User: The target is the ribonuclease P protein component from Candidatus Falkowbacteria.

Target sequence: MLPKENRITKKNEFDAFFGKEFKRAGGYSVSSKNFVIKSIMKKDGKSRIGFIINTKVDKRASVRNKIKRQVREVFHMNLNNLKKTVEILVVIQKGAKSLDFGQIEEEIVDLLKKMQLL

Starting minibinder sequence: QNITKLRRRRDEDGVTVTATITVDGIEYTAEVSIEDDDPDYPSYVLRRADDEEDDGPPFDIDIDPESIAEHQSNPAIAQLAIDLYNLAQQ

Reply: All structures and binding outcomes here come from a prediction model, not from measurement.

User: What do the binder edits Glu31Val and Ser43Thr do in the first trial?

Reply: They are predicted to weaken binding greatly, so the starting sequence remains the working design. Originally, binder Glu31 forms a salt bridge with target Arg64, and binder Ser43 hydrogen-bonds to target Asn65 and Lys68. The variant cannot be placed reliably, so its contacts are unknown, though losing the acid may contribute.

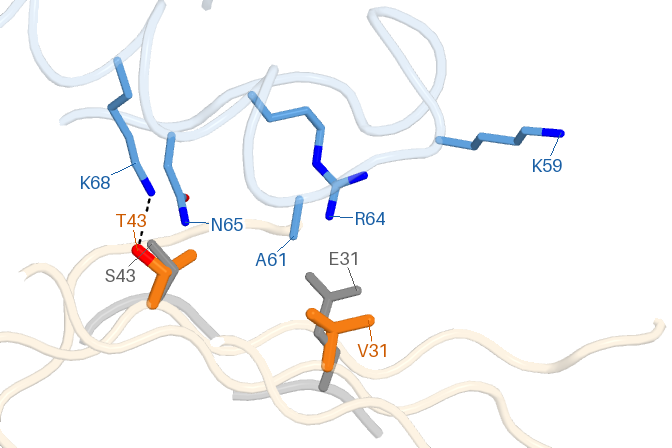
Ser43Thr and Glu31Val near target Arg64, Asn65 and Lys68, with old side chains gray, new ones orange and target residues blue. Each close-up shows one of several predicted models, with close polar atoms joined by dashes; the text counts only contacts that most of the models share.

User: What about Tyr41Asp with His71Phe?

Reply: This pair is expected to reduce affinity. Binder Tyr41 lies against target Lys4, Arg7 and Thr9, whereas aspartate offers only a salt bridge to Arg7. Binder Phe71 adds contact with target Phe14 but lacks histidine's hydrogen bond to the Thr9 backbone. The losses may outweigh the gains.

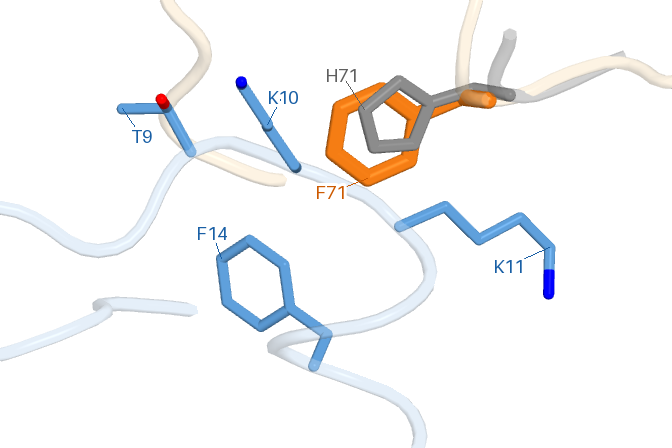
His71Phe beside target Thr9, Lys10, Lys11 and Phe14.

User: And Pro58Glu with His71Ile?

Reply: Predicted binding is about the same, and neither edit is kept. Binder position 58 holds target Thr55 through backbone hydrogen bonds, which glutamate preserves. Binder Ile71 only grazes target Lys11, suggesting that histidine's contacts are not essential.

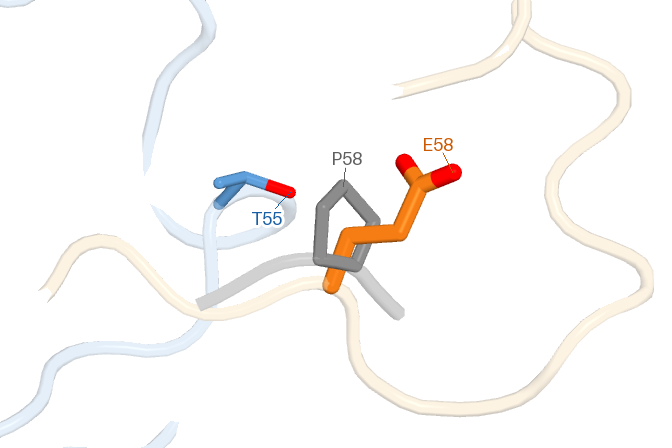
Pro58Glu beside target Thr55.

User: How do Asp13Tyr and Ser33Asn fare?

Reply: The calculation disfavors them. Binder Tyr13 still rests against target Arg69 but cannot replace the salt bridge, a plausible cost. Binder Asn33 keeps the hydrogen bond to target Asn65 and adds contact with Ala61.

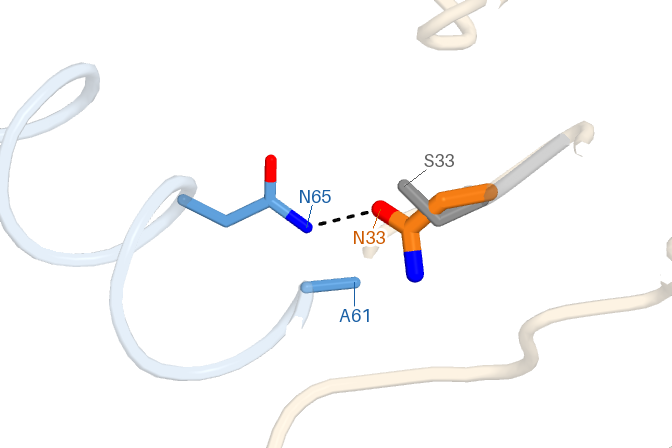
Ser33Asn beside target Ala61 and Asn65.

User: What happens with Glu31Arg and Ile63Phe?

Reply: By the model, this variant is far less likely to bind. It has no dependable bound arrangement, but swapping the acid that pairs with target Arg64 for a positive residue could cause repulsion. Binder Ile63 only brushes target Thr9, and the effect of phenylalanine there is unclear.

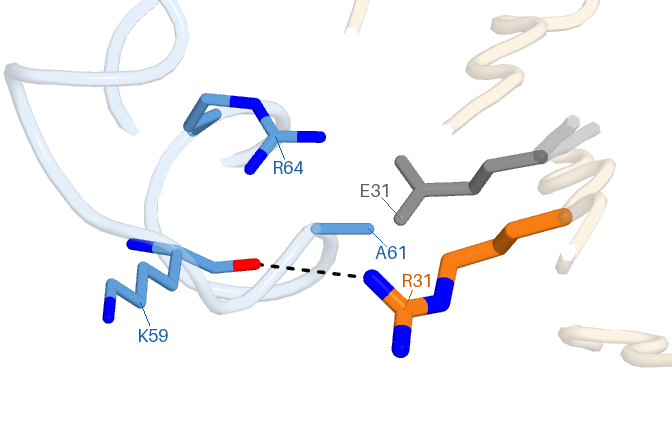
Glu31Arg near target Lys59, Ala61 and Arg64.

User: What about Asp13Phe and Ser67Trp?

Reply: The design is predicted to bind worse. Binder Trp67 leans on target Lys10, which serine hardly reaches, while binder Phe13 touches target Arg69 without the former salt bridge. An aromatic ring again seems a poor substitute for that charge.

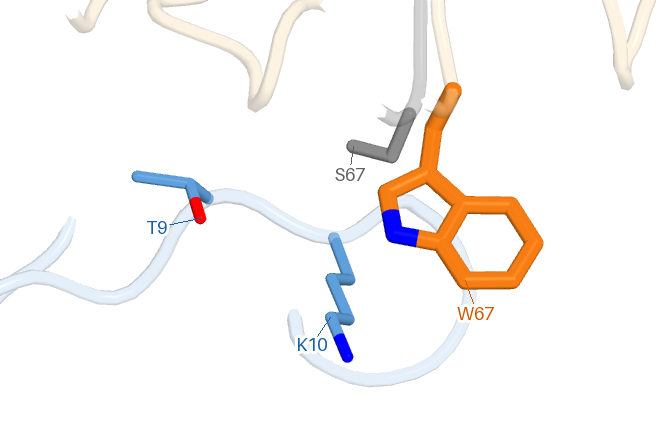
Ser67Trp beside target Thr9 and Lys10.

User: And Glu35Gln with Pro57Gln?

Reply: Expected affinity hardly changes, and the working design stays. Binder Gln35 exchanges salt bridges to target Arg69 and Arg72 for a hydrogen bond to Arg69. Binder Gln57 replaces packing against target Asn54 and Lys56 with a hydrogen bond to Asn54. The new polar contacts may offset the losses.

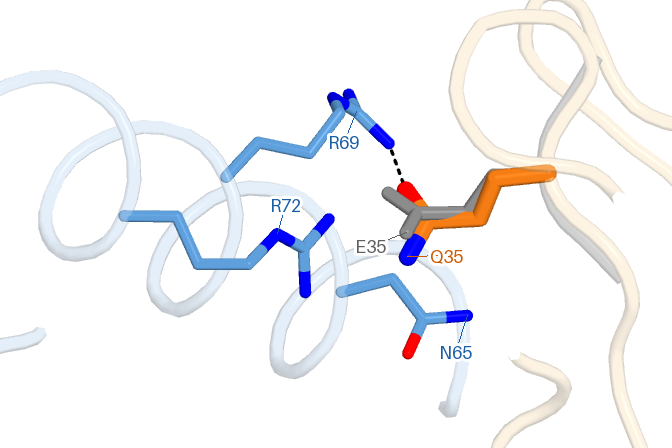
Glu35Gln beside target Asn65, Arg69 and Arg72.

User: What do Glu35Thr and Phe59Tyr do?

Reply: The calculation rates them about level with the working design, so neither is adopted. Binder Thr35 loses glutamate's salt bridges, but binder Asp37 picks up target Arg69. Binder Tyr59 adds target Ile53 and Val91 to the ring's contacts with Ile52 and Asn54, which may also compensate.

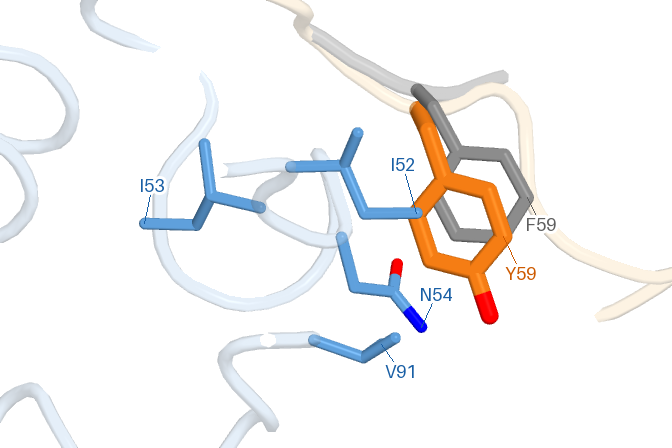
Phe59Tyr beside target Ile52, Ile53, Asn54 and Val91.

User: How about Ser43Gly with Gln72Glu?

Reply: These edits are predicted to strengthen binding, and both enter the working design. The contacts do not explain why. Binder Gly43 gives up hydrogen bonds to target Asn65 and Lys68, and binder position 72 has no lasting contact before or after. Extra negative charge might suit this basic target.

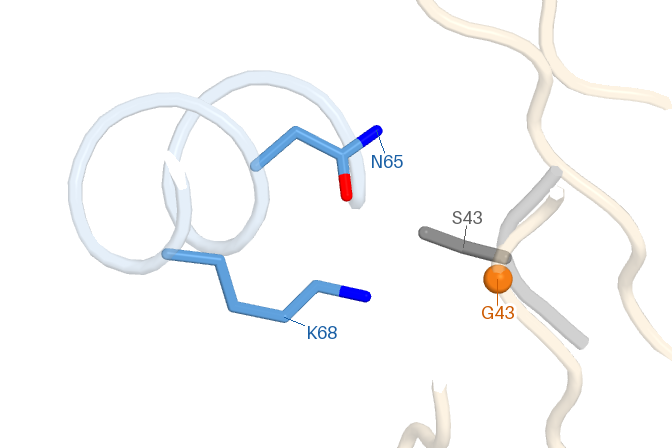
Ser43Gly beside target Asn65 and Lys68.

User: What about Phe59Tyr with Ile61His?

Reply: Together they are expected to enhance affinity, and both carry forward. Binder Tyr59 touches the same target residues that phenylalanine now does. Binder His61 retains contact with target Ile52 and reaches Phe14, which binder His71 also meets. Packing rings around this aromatic residue may help, although neither edit can be credited alone.

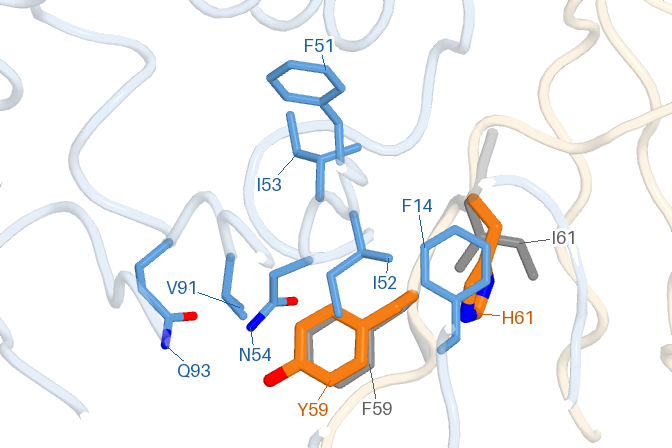
Phe59Tyr and Ile61His near target Phe14, Ile52, Ile53, Asn54 and Val91.

User: And Asp13Asn with Glu31Pro?

Reply: They are strongly disfavored by the calculation. The binder loses its salt bridges from position 13 to target Arg69 and from position 31 to target Arg64, and the replacements scarcely reach those partners. Proline may also distort its strand.

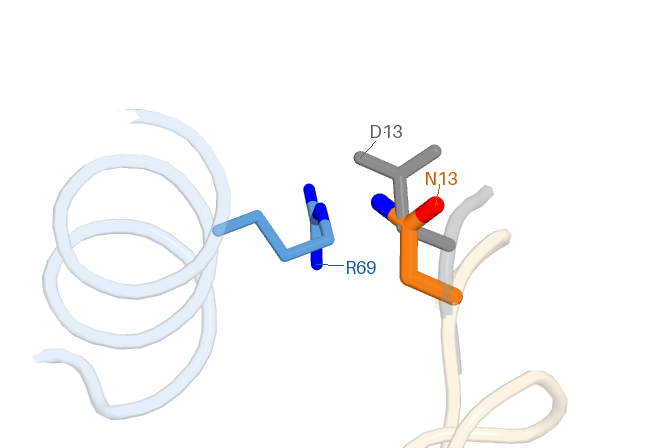
Asp13Asn beside target Arg69.

User: What comes of Ser33Asp and Glu70Ile?

Reply: The variant is predicted to bind much worse. Binder Asp33 keeps the hydrogen bond to target Asn65, and binder Ile70 loses only a glancing contact with target Lys11, which explains little. Indirect effects may matter, since binder Glu35 stops packing against target Arg69 and binder His71 leaves target Phe14.

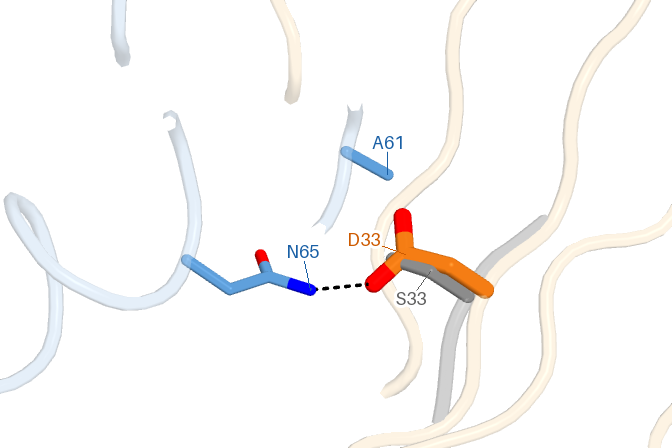
Ser33Asp beside target Ala61 and Asn65.

User: What about Glu35Arg with Asp62Arg?

Reply: Binding becomes far less likely, by the model, which finds no reliable placement. In the working design, binder Glu35 pairs with target Arg69 and Arg72, and binder Asp62 with target Lys68 and Arg72. Arginines would probably be repelled by this positive helix face.

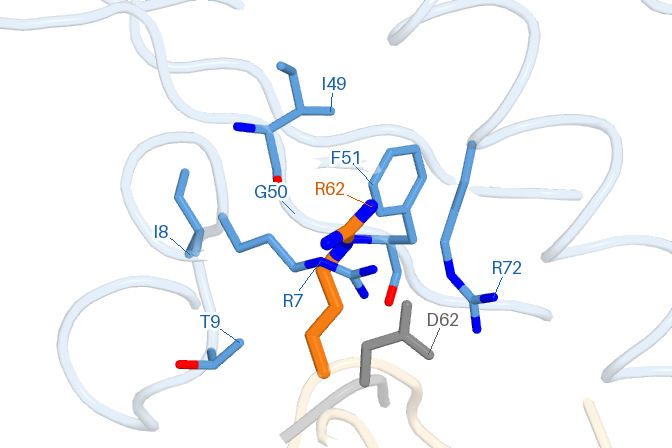
Asp62Arg, laid onto the working design's pose, near target Arg7, Thr9, Phe51 and Arg72.

User: How do Tyr41Phe and Glu70Arg fare?

Reply: They are expected to reduce affinity, for no reason evident in the contacts. Binder Phe41 keeps tyrosine's packing against target Lys4, Arg7 and Thr9, and binder position 70 still only skims target Lys11. Reversing a charge near that lysine could be unfavorable.

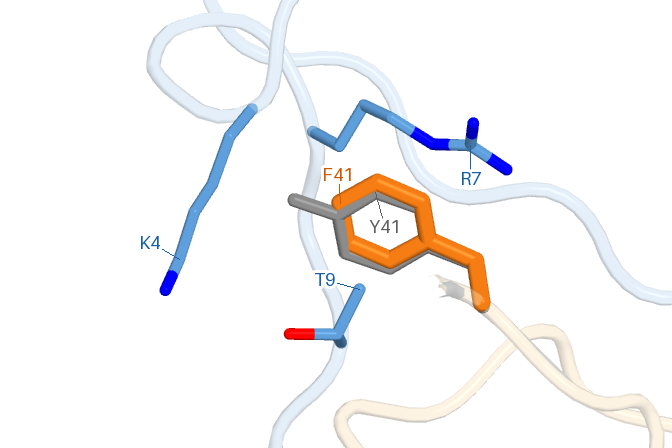
Tyr41Phe beside target Lys4, Arg7 and Thr9.

User: And Asp13Gly with Asp60Glu?

Reply: This trial is predicted to weaken binding sharply. Binder Gly13 loses target Arg69 entirely. The longer binder Glu60 keeps salt bridges to target Arg64 and Lys68 but no longer packs against Arg64. Binder Ser33 also loses its hydrogen bond to target Asn65, suggesting a looser fit along that helix.

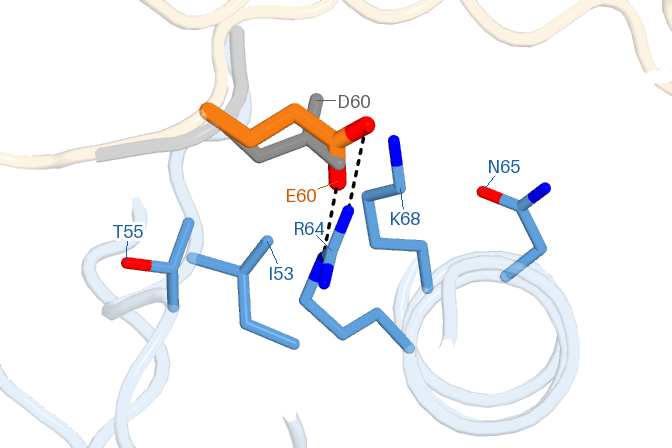
Asp60Glu near target Ile53, Arg64 and Lys68.

User: What do Arg47Glu and Asp60Ala do?

Reply: The calculation disfavors the pair. Binder Glu47 removes a positive charge near target Arg64 and hydrogen-bonds to Thr55. However, binder Ala60 retains only the backbone bond to target Ile53, and the lost salt bridges to Arg64 and Lys68 may outweigh that relief.

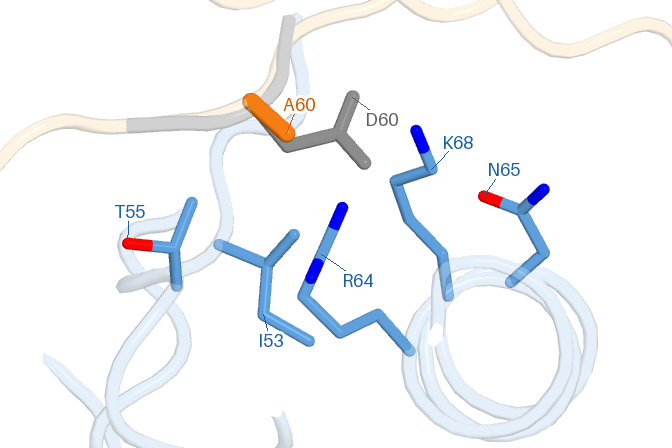
Asp60Ala near target Ile53, Arg64 and Lys68.

User: What about Tyr41Ile with His71Phe?

Reply: This variant is predicted to bind better and becomes the working design. Binder Ile41 releases target Lys4 but still packs against Arg7 and Thr9. Binder Phe71 adds target Lys10 to its contacts with Lys11 and Phe14. His71Phe was disfavored alongside Tyr41Asp, so nonpolar packing at position 41 may matter, though the surrounding design has also changed.

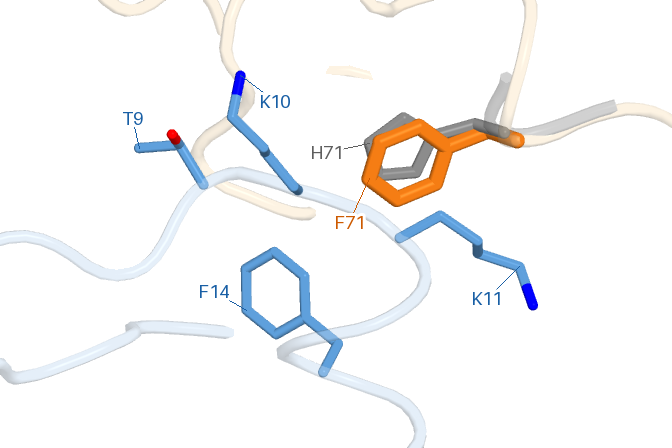
His71Phe beside target Thr9, Lys10, Lys11 and Phe14.

User: And Tyr59Arg with Ile63Met?

Reply: They are expected to reduce affinity substantially. Binder Arg59 keeps target Ile52 and reaches Phe18, but loses Ile53, Asn54 and Val91. A flexible, charged chain probably covers this largely nonpolar patch less well than a ring. Binder Met63, like isoleucine, hardly meets target Thr9.

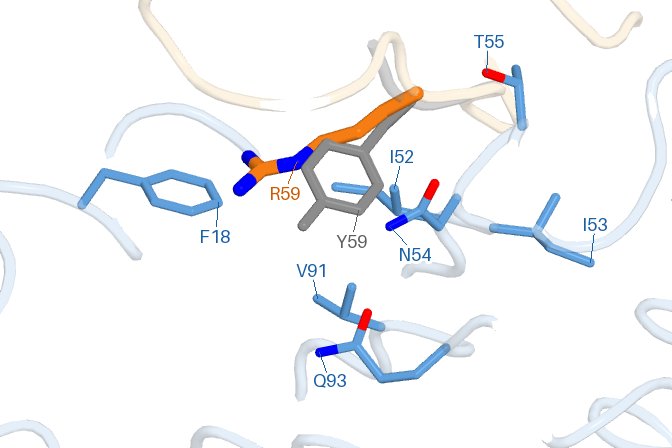
Tyr59Arg near target Phe18, Ile52, Ile53, Asn54 and Val91.

User: What happens with Asp11Phe and Asp38Tyr?

Reply: By the model, the design is less likely to bind. Binder position 11 touches target Ser62 either way. Binder Tyr38 lies against target Met1 and Arg69 but forfeits salt bridges to Arg7 and Arg72, and binder Asp62 also loses target Arg7. The added bulk apparently cannot replace this charge pairing.

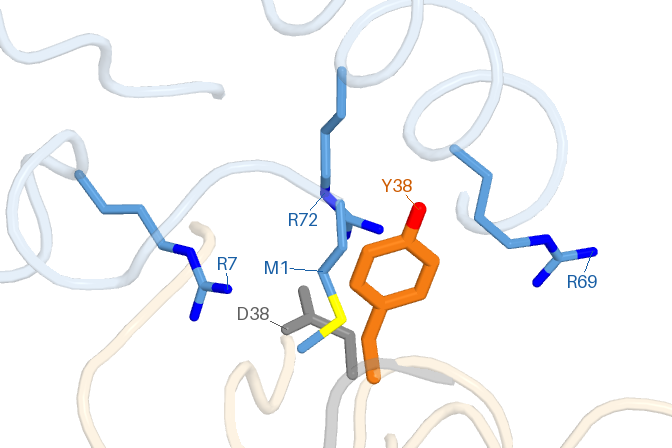
Asp38Tyr beside target Met1, Arg7, Arg69 and Arg72.

User: Which design is best overall?

Reply: The working design carrying Tyr41Ile, Ser43Gly, Phe59Tyr, Ile61His, His71Phe and Gln72Glu is predicted to bind far better than the start, with a confidently modelled interface.

Final sequence: QNITKLRRRRDEDGVTVTATITVDGIEYTAEVSIEDDDPDIPGYVLRRADDEEDDGPPYDHDIDPESIAEFESNPAIAQLAIDLYNLAQQ

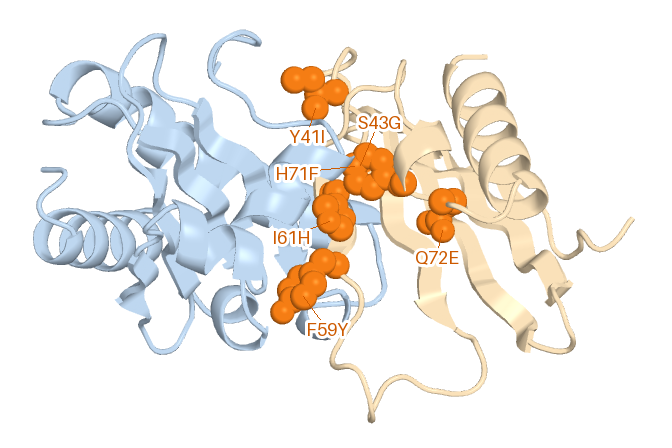
The final complex, with the target pale blue, the binder pale orange and side chains that differ from the start as orange spheres.

User: What does this target want from a binder?

Reply: The predictions favor acidic side chains facing its arginines and lysines. Binder Asp13 pairs with target Arg69, binder Glu31 and Asp60 with target Arg64, and binder Asp38 and Asp62 with target Arg7 and Arg72. Binder Glu35 joins this network but appears to tolerate neutral polar replacements.

They also favor backbone pairing from binder positions 58, 60 and 62 to target Thr55, Ile53 and Phe51, supported by rings. Binder Tyr59 covers target Ile52 and Val91, while binder His61 and Phe71 meet target Phe14. Nonpolar binder Ile41 packs against target Arg7 and Thr9.

Because the edits come in pairs, individual preferences remain inferences. The predictions argue against removing the key acids, placing arginine opposite the basic helix, or trading the ring at binder position 59 for a positively charged side chain.